The target is a peptidoglycan endopeptidase from Pseudoxanthomonas winnipegensis.

Target sequence: MRASALDPFIGRAYDPDSFDCVDLVREASLALFGRHIELPGGHPRGLKRLPMVSSVARQLAVPTDTPRDGDLVLMFDRGLAVPTHVGLYFWLAHRPWVLHVGAGVPFSTTHAAADLPKFGAKIEGIYTWAS

Starting minibinder sequence: KKKKKKKKKKLVEKAYKLAFKIYAKARKNGDSPKTMTAIKAAIVFILRIMYEPDPDYIKKAKKKLKKAMKGASPDVKKKLKEVLDILKEMEALQ

Backbone model:
């Protein structure tokens, strides 16, 4: 995938009530891959979103050892014991990058996967979306 | 030389981190939508340099920074100048 395709998704402001990590994942998945991600219980906001975010991988995807562009990245955020953060996987410049937004990343961007701990995120796993 | 590539990488990472901090400051200051759009565009071009070094991306980032500086609040303008200087240093290494 060309890096310029990600431009519309850079610099979007995080808001737990109106634009969270799942909003970015859904919008980018639709725009870049034509993938409609439907959340079974809707999209709760604020603190109520956390159980939904943590369950996205289990409900909508399967683990992969061979990540591809647009795969779901499930992450632990700021040392929490339950993974409540998500982003999208991209292979750029011969290494993995994650497109995400959250409390620790208040404007959406890509980070090299190896740099995520600097921003308080730790990868739990990478998942291929179930069709 | 390999030393030039390593120095350019450090400079682009510095520019990137600083530019996002400036974007956050400009938003907090209530800087105009035109200024905010210009800062964001500069960030996009700086990020592209991290994927693939291309002299056109440096020129495009500089152009957007200069545009943002025209309308920015004084403290944001001063910080944008710092990013512009980093990009000029990167350009000189090419």
């Amino acid at each position: 995938m060309r890096a310029s395709a990600l431009d519309p998704f850079i610099g979007r402001a995080y808001d737990p009530d109106s634009f969270d990590c799942v909003d970015l994942v859904r919008e980018a998945s639709l725009a870049l891959f034509g993938r409609h991600i439907e959340l079974p219980g809707g999209h709760p906001r604020g603190l109520k979103r956390l159980p939904m975010v943590s369950s996205v991988a289990r409900q909508l995807a399967v683990p992969t050892d061979t990540p591809r562009d647009g795969d779901l990245v499930l992450m632990f955020d700021r040392g929490l014991a339950v993974p409540t953060h998500v982003g999208l996987y991209f292979w750029l410049a011969h290494r993995p990058w994650v497109l995400h937004v959250g409390a620790g990343v208040p404007f959406s961007t890509t980070h090299a996967a190896a740099d995520l701990p600097k921003f308080g995120a730790k990868i739990e796993g990478i998942y291929t979306w179930a069709s | 030389k390999k030393k030039k590539k390593k120095k350019k990488k450090k400079l682009v990472e510095k520019a990137y981190k600083l530019a996002f901090k400036i974007y956050a400051k400009a938003r907090k200051n209530g800087d105009s939508p035109k200024t905010m759009t210009a800062i964001k565009a500069a960030i996009v071009f700086i990020l592209r340099i991290m994927y693939e070094p291309d002299p056109d991306y440096i020129k495009k980032a500089k152009k957007k920074l200069k545009k943002a500086m025209k309308g920015a609040s004084p403290d944001v303008k001063k910080k944008l100048k710092e990013v512009l200087d980093i990009l000029k240093e990167m350009e000189a290494l090419q």

All structures and changes in binding described here are computed, not measured.

If Y16L/Y23K is made in the binder, binding is expected to be far poorer than for the starting design, the initial baseline. In helix 1, Y16 hydrogen bonds to target T109 and Y23 lies against target F107. Leucine cannot form that bond and lysine has no aromatic ring, so either loss may explain why the variant cannot be reliably placed.

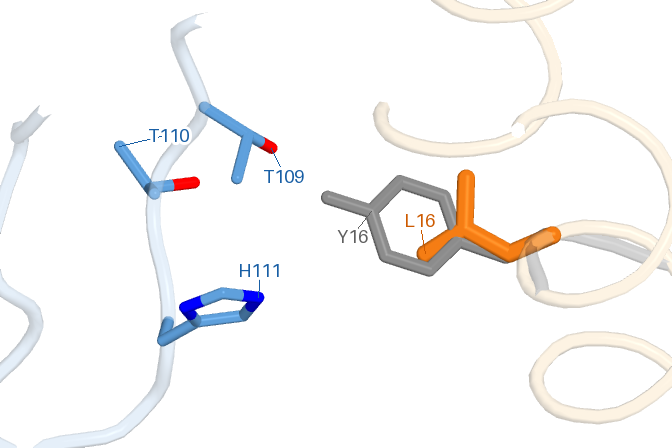
Y16L overlaid on the baseline pose near target T109, T110 and H111, with the old side chain gray, the new one orange and target residues blue. Throughout, dashed lines are the polar contacts of just the one model drawn; the discussion ignores those that don't recur across predictions.

For R48E, the prediction is that binding falls sharply. R48, in helix 2, touches target S4 and forms a salt bridge with target D7, whereas the variant has no credible pose. Glutamate probably turns the attraction to D7 into repulsion.

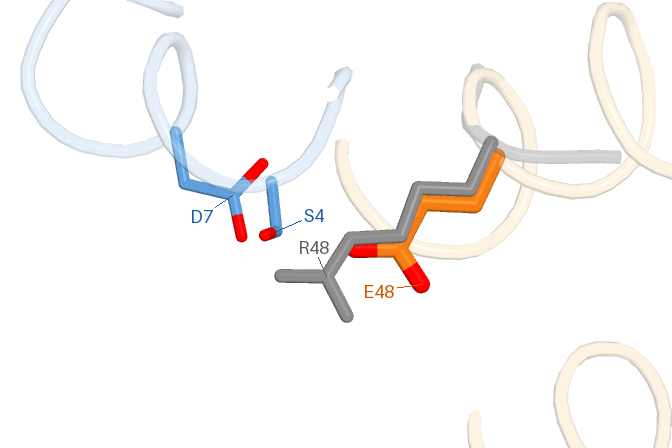
R48E overlaid on the baseline pose beside target S4 and D7.

The A24Q/L47R variant is predicted to bind much more weakly than the baseline. Binder A24 rests on target F107, and L47 on target I10. Larger, polar side chains may fit poorly against these nonpolar groups, but no dependable complex emerges to distinguish their effects.

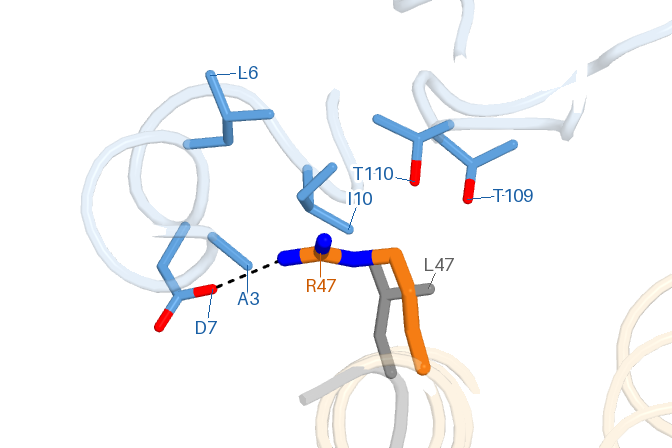
L47R among target D7, I10, T109 and T110.

With R27L/Y51N, binding is expected to be far poorer. Binder R27 only grazes target A13 and F107, while Y51 sits against target A3, L92 and W97 and hydrogen bonds to T110. The variant's placement is uncertain. A small polar asparagine may leave that hydrophobic patch uncovered, though R27L could contribute.

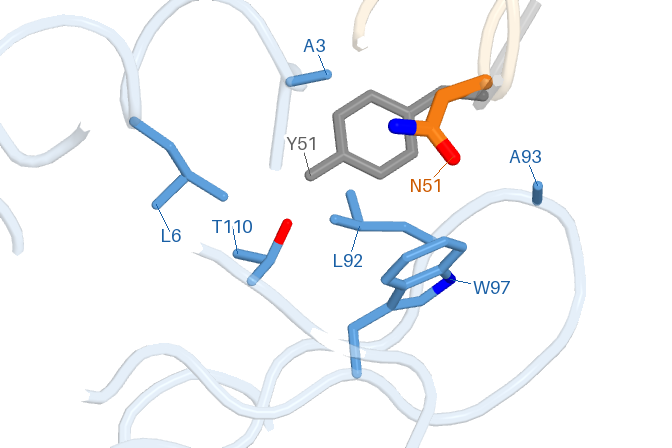
Y51N overlaid on the baseline pose near target A3, L92, W97 and T110.

For Y23F/V44I, predicted binding rises. Binder F23 stays on target F107 and also reaches G11, I44 keeps valine's contacts with target D7 and I10, and binder M50 now meets target W97. These conservative substitutions may improve nonpolar packing, and both enter the baseline.

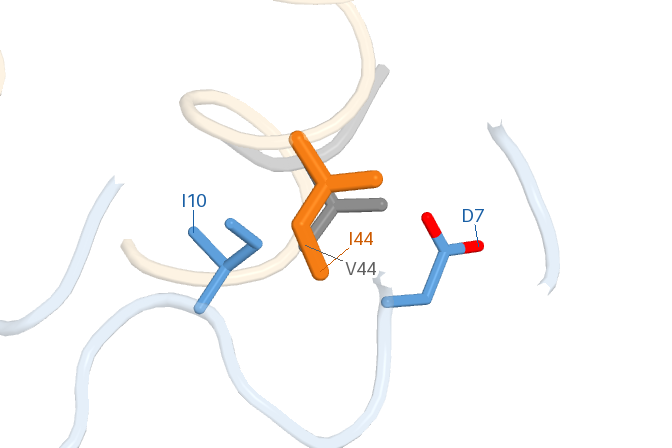
V44I beside target D7 and I10.

The L47N/Y51L variant is predicted to bind more strongly than the baseline. Binder N47 trades packing against target I10 for hydrogen bonds to T109 and T110, including the T110 backbone. Binder L51 loses tyrosine's hydrogen bond but still covers target A3, L92 and W97. The binder shifts, so that E13 pairs with target R95 and Y16 engages target H111, while F20 leaves target F107 and T109 and A24 leaves F107. An amide facing the threonines and a compact side chain on the hydrophobic patch plausibly suit this arrangement. Both substitutions are carried forward.

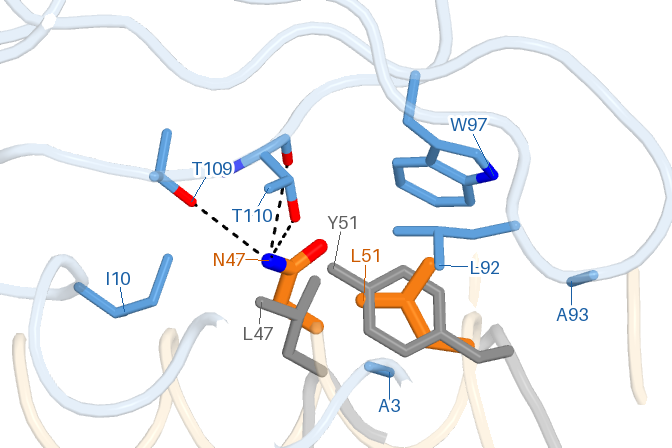
L47N/Y51L with target A3, I10, L92, W97, T109 and T110.

If K40L/L51F is made, binding is expected to be far poorer. Binder K40 hydrogen bonds to the backbone of target G11 and lies against F107. Leucine cannot supply that bond, and phenylalanine may crowd the patch that L51 occupies, but there is no trustworthy pose to confirm either idea.

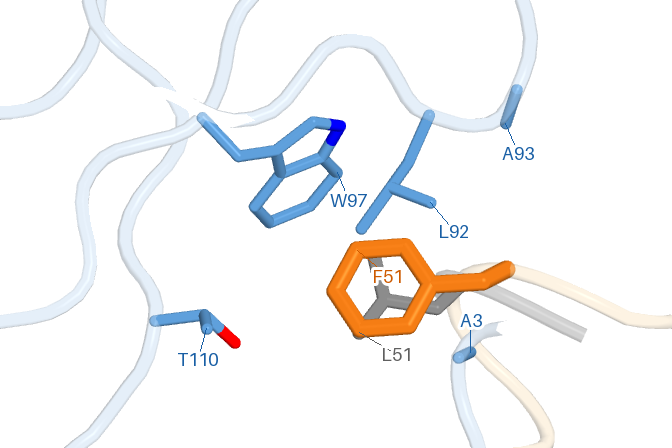
L51F near target A3, L92 and W97.

For E13A/L51F, computed binding goes down. Binder A13 loses the salt bridge to target R95, while F51 retains leucine's partners. The binder moves, taking Y16 away from target H111 and F119 and returning F20 to target F107 and T109. Either the lost charge or the bulkier ring could drive this shift.

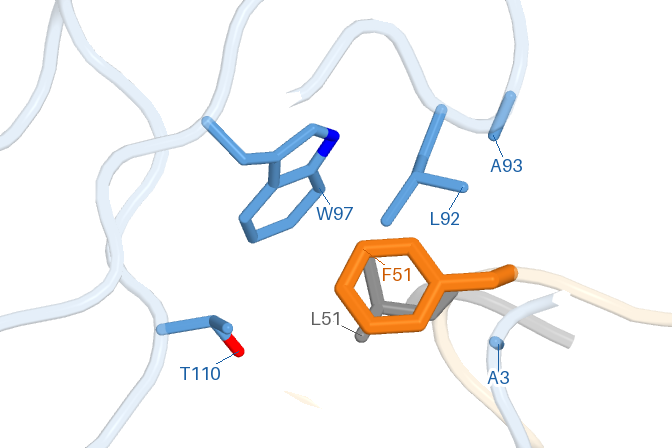
L51F against target A3, L92, A93 and W97.

The K9R/Y16F variant is predicted to bind far more weakly than the baseline. Binder position 9 remains a positive charge close to target R95. F16 still touches target T109 and H111 but loses the hydrogen bonds to both, and binder F23 and R27 leave target P106. The missing hydroxyl is the likelier cause, although it is not tested alone.

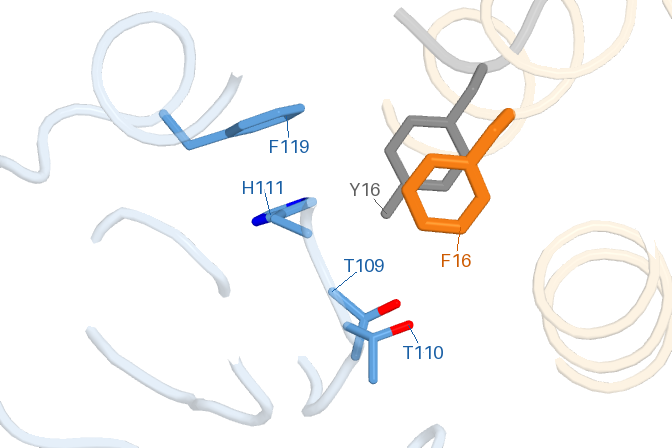
Y16F with target T109, H111 and F119.

With E13H/M50L, binding is expected to be much poorer. Histidine removes the negative charge facing target R95, and branched leucine replaces the flexible methionine lying on target W97. No reliable complex is obtained, so the size of the drop is unexplained.

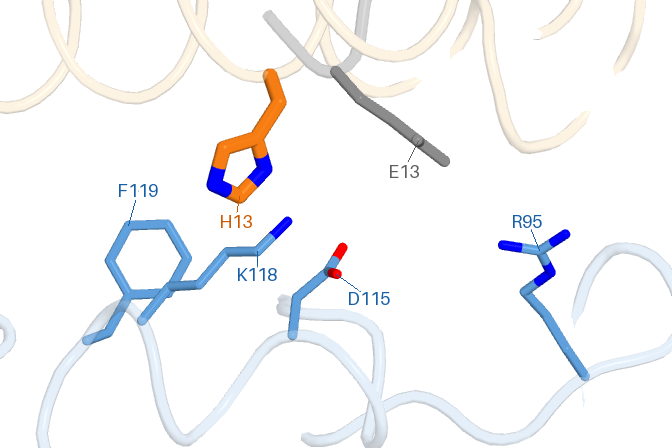
E13H near target R95, D115, K118 and F119.

For M50Q, the prediction is that binding goes up, and the substitution joins the baseline. Glutamine rests on target W97 as methionine does, while binder E13 loses its salt bridge to target R95. These contacts do not explain the gain, though they suggest that the bridge is dispensable.

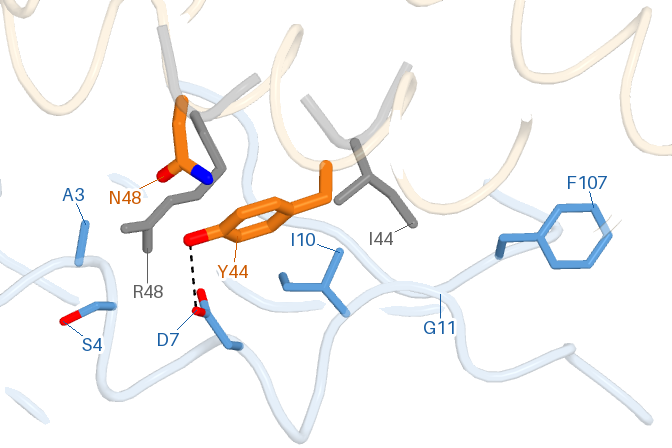
I44Y/R48N near target S4, D7, I10 and F107.



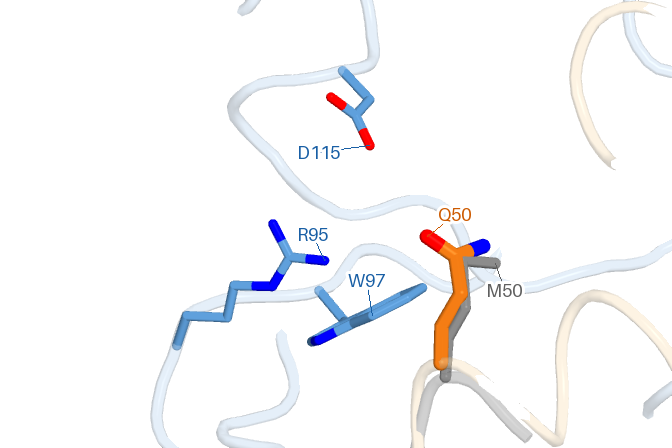
M50Q near target R95, W97 and D115.

If N47R/R48K is made, binding is expected to be poorer. Binder K48 preserves the salt bridge to target D7. R47 touches target I10 and hydrogen bonds to T110, but gives up asparagine's bonds to T109 and the T110 backbone. Arginine may be too long to reproduce that network.

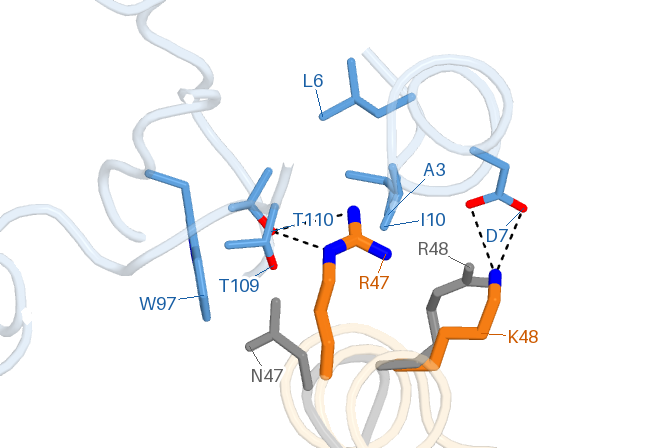
N47R/R48K with target D7, I10, T109 and T110.

For E13D/L51F, predicted binding declines. Binder position 13 remains a negative charge near target D115, and F51 adds target T110 to leucine's contacts. The pose again shifts, separating binder Y16 from target H111 and F119. The resemblance to E13A/L51F points toward phenylalanine, although both variants also alter position 13.

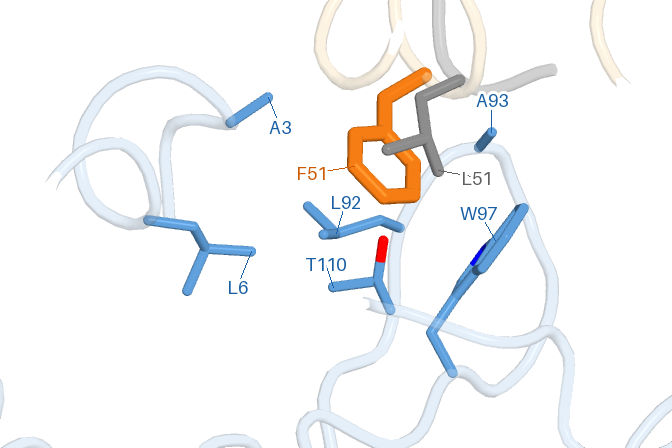
L51F among target A3, L92, W97 and T110.

The R48H/Q50R variant is predicted to bind more weakly than the baseline. Binder H48 replaces the salt bridge to target D7 with a hydrogen bond, while R50 stays on target W97 and bonds to the T110 backbone. The binder repositions and Y16 loses target H111. The new bonds apparently do not compensate for those surrendered.

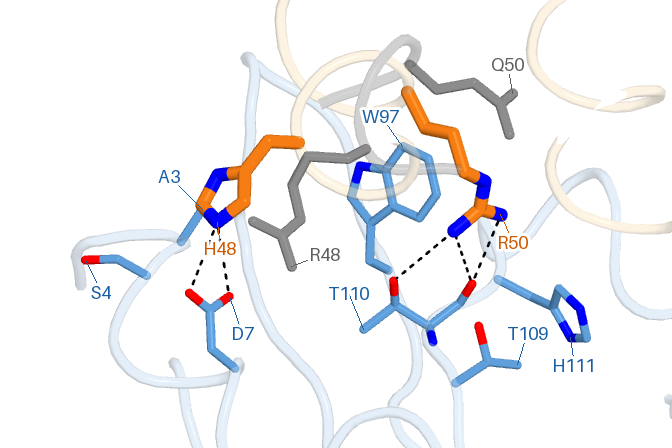
R48H/Q50R with target S4, D7, W97 and T110.

With K17Y/K40R, binding is expected to be poorer. Binder Y17 makes fuller contact with target F119, which lysine only brushes. R40 remains against target G11 and F107 but loses the hydrogen bond to the G11 backbone, a loss that may outweigh the added aromatic contact.

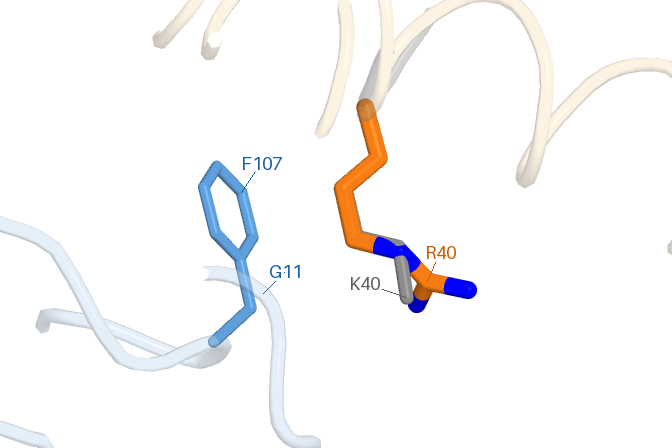
K40R beside target G11 and F107.

For L18I/R48K, computed binding goes up, and both substitutions are kept. Binder position 18 has no persistent target contact before or after, K48 maintains the salt bridge to target D7, and binder R27 leaves target P106. The contacts offer no clear reason for the gain, and neither substitution can be credited alone.

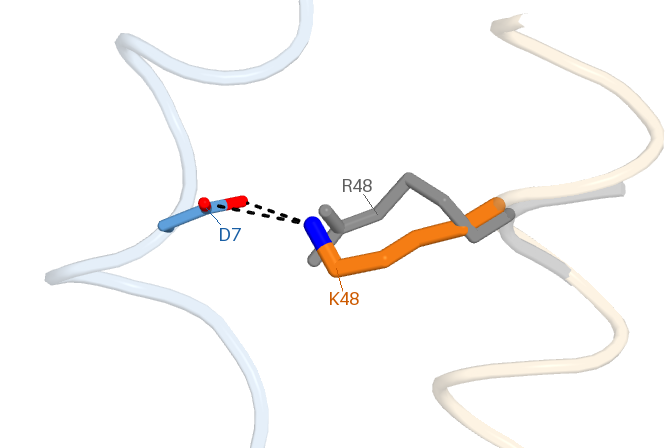
R48K beside target D7.

The K40R/I43V variant is predicted to bind more weakly than the baseline. Both binder positions still touch target F107, but arginine again lacks the hydrogen bond to the backbone of target G11. This repetition suggests that lysine fits better, though the smaller valine may also weaken packing.

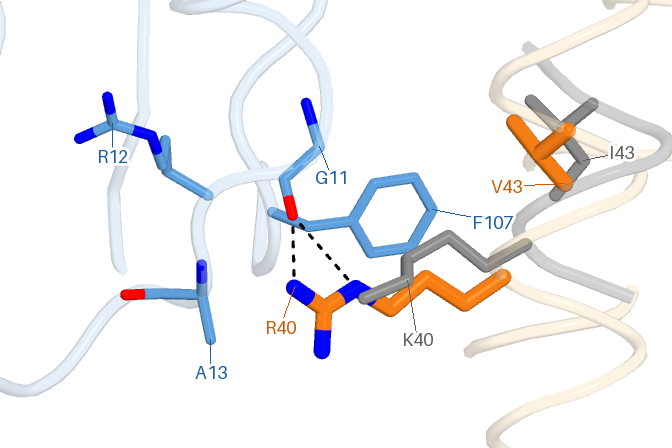
K40R/I43V near target G11, R12, A13 and F107.

If K21Y/K64N is made, binding is expected to be comparable, and the baseline is retained. Unlike lysine, binder Y21 engages the target, bonding to the K118 backbone and touching F119. Binder position 64, in helix 3, makes no lasting contact either way. The added contacts bring no evident benefit.

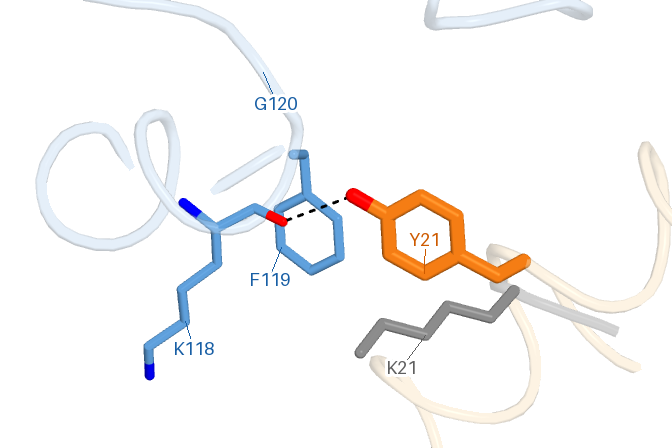
K21Y near target K118, F119 and G120.

The best design carries L18I/Y23F/V44I/L47N/R48K/M50Q/Y51L. Its interface is modelled with confidence, and it is predicted to bind far better than the starting design.

Final sequence: KKKKKKKKKKLVEKAYKIAFKIFAKARKNGDSPKTMTAIKAAIIFINKIQLEPDPDYIKKAKKKLKKAMKGASPDVKKKLKEVLDILKEMEALQ

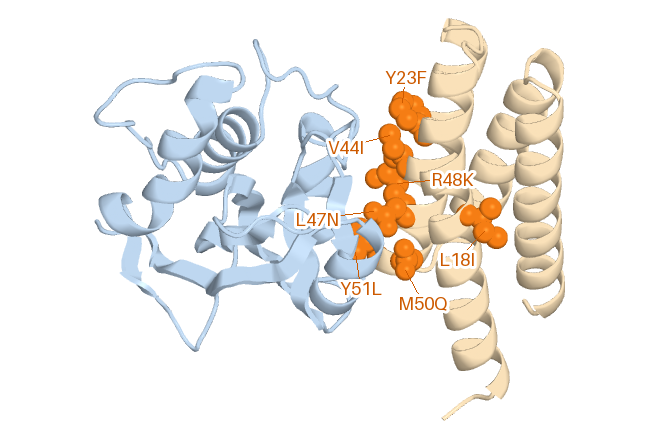
The final complex, with the target pale blue, the binder pale orange and side chains that differ from the start as orange spheres.

The predictions favor a binder whose first two helices combine well-placed hydrogen bonds with compact nonpolar packing. The polar anchors are tyrosine at 16 for target T109 and H111, asparagine at 47 for target T109 and T110, lysine at 40 for the target G11 backbone, and a positive side chain at 48 for target D7. Packing comes from F20 on target V105, H111 and F119, F23 and I43 on target F107, I44 on target I10, and L51 on target A3, L92 and W97. At 50, glutamine is preferred to methionine against target W97.

The clearest thing to avoid is a negative charge at 48. Paired substitutions, which are less conclusive, also argue against removing the hydroxyl at 16, replacing lysine at 40, and placing arginine at 47 or phenylalanine or asparagine at 51. The same holds for I44Y/R48N, which, made just before M50Q, is predicted to bind far more weakly than its baseline and has no dependable pose: tyrosine may crowd target I10, and asparagine cannot form the salt bridge to target D7.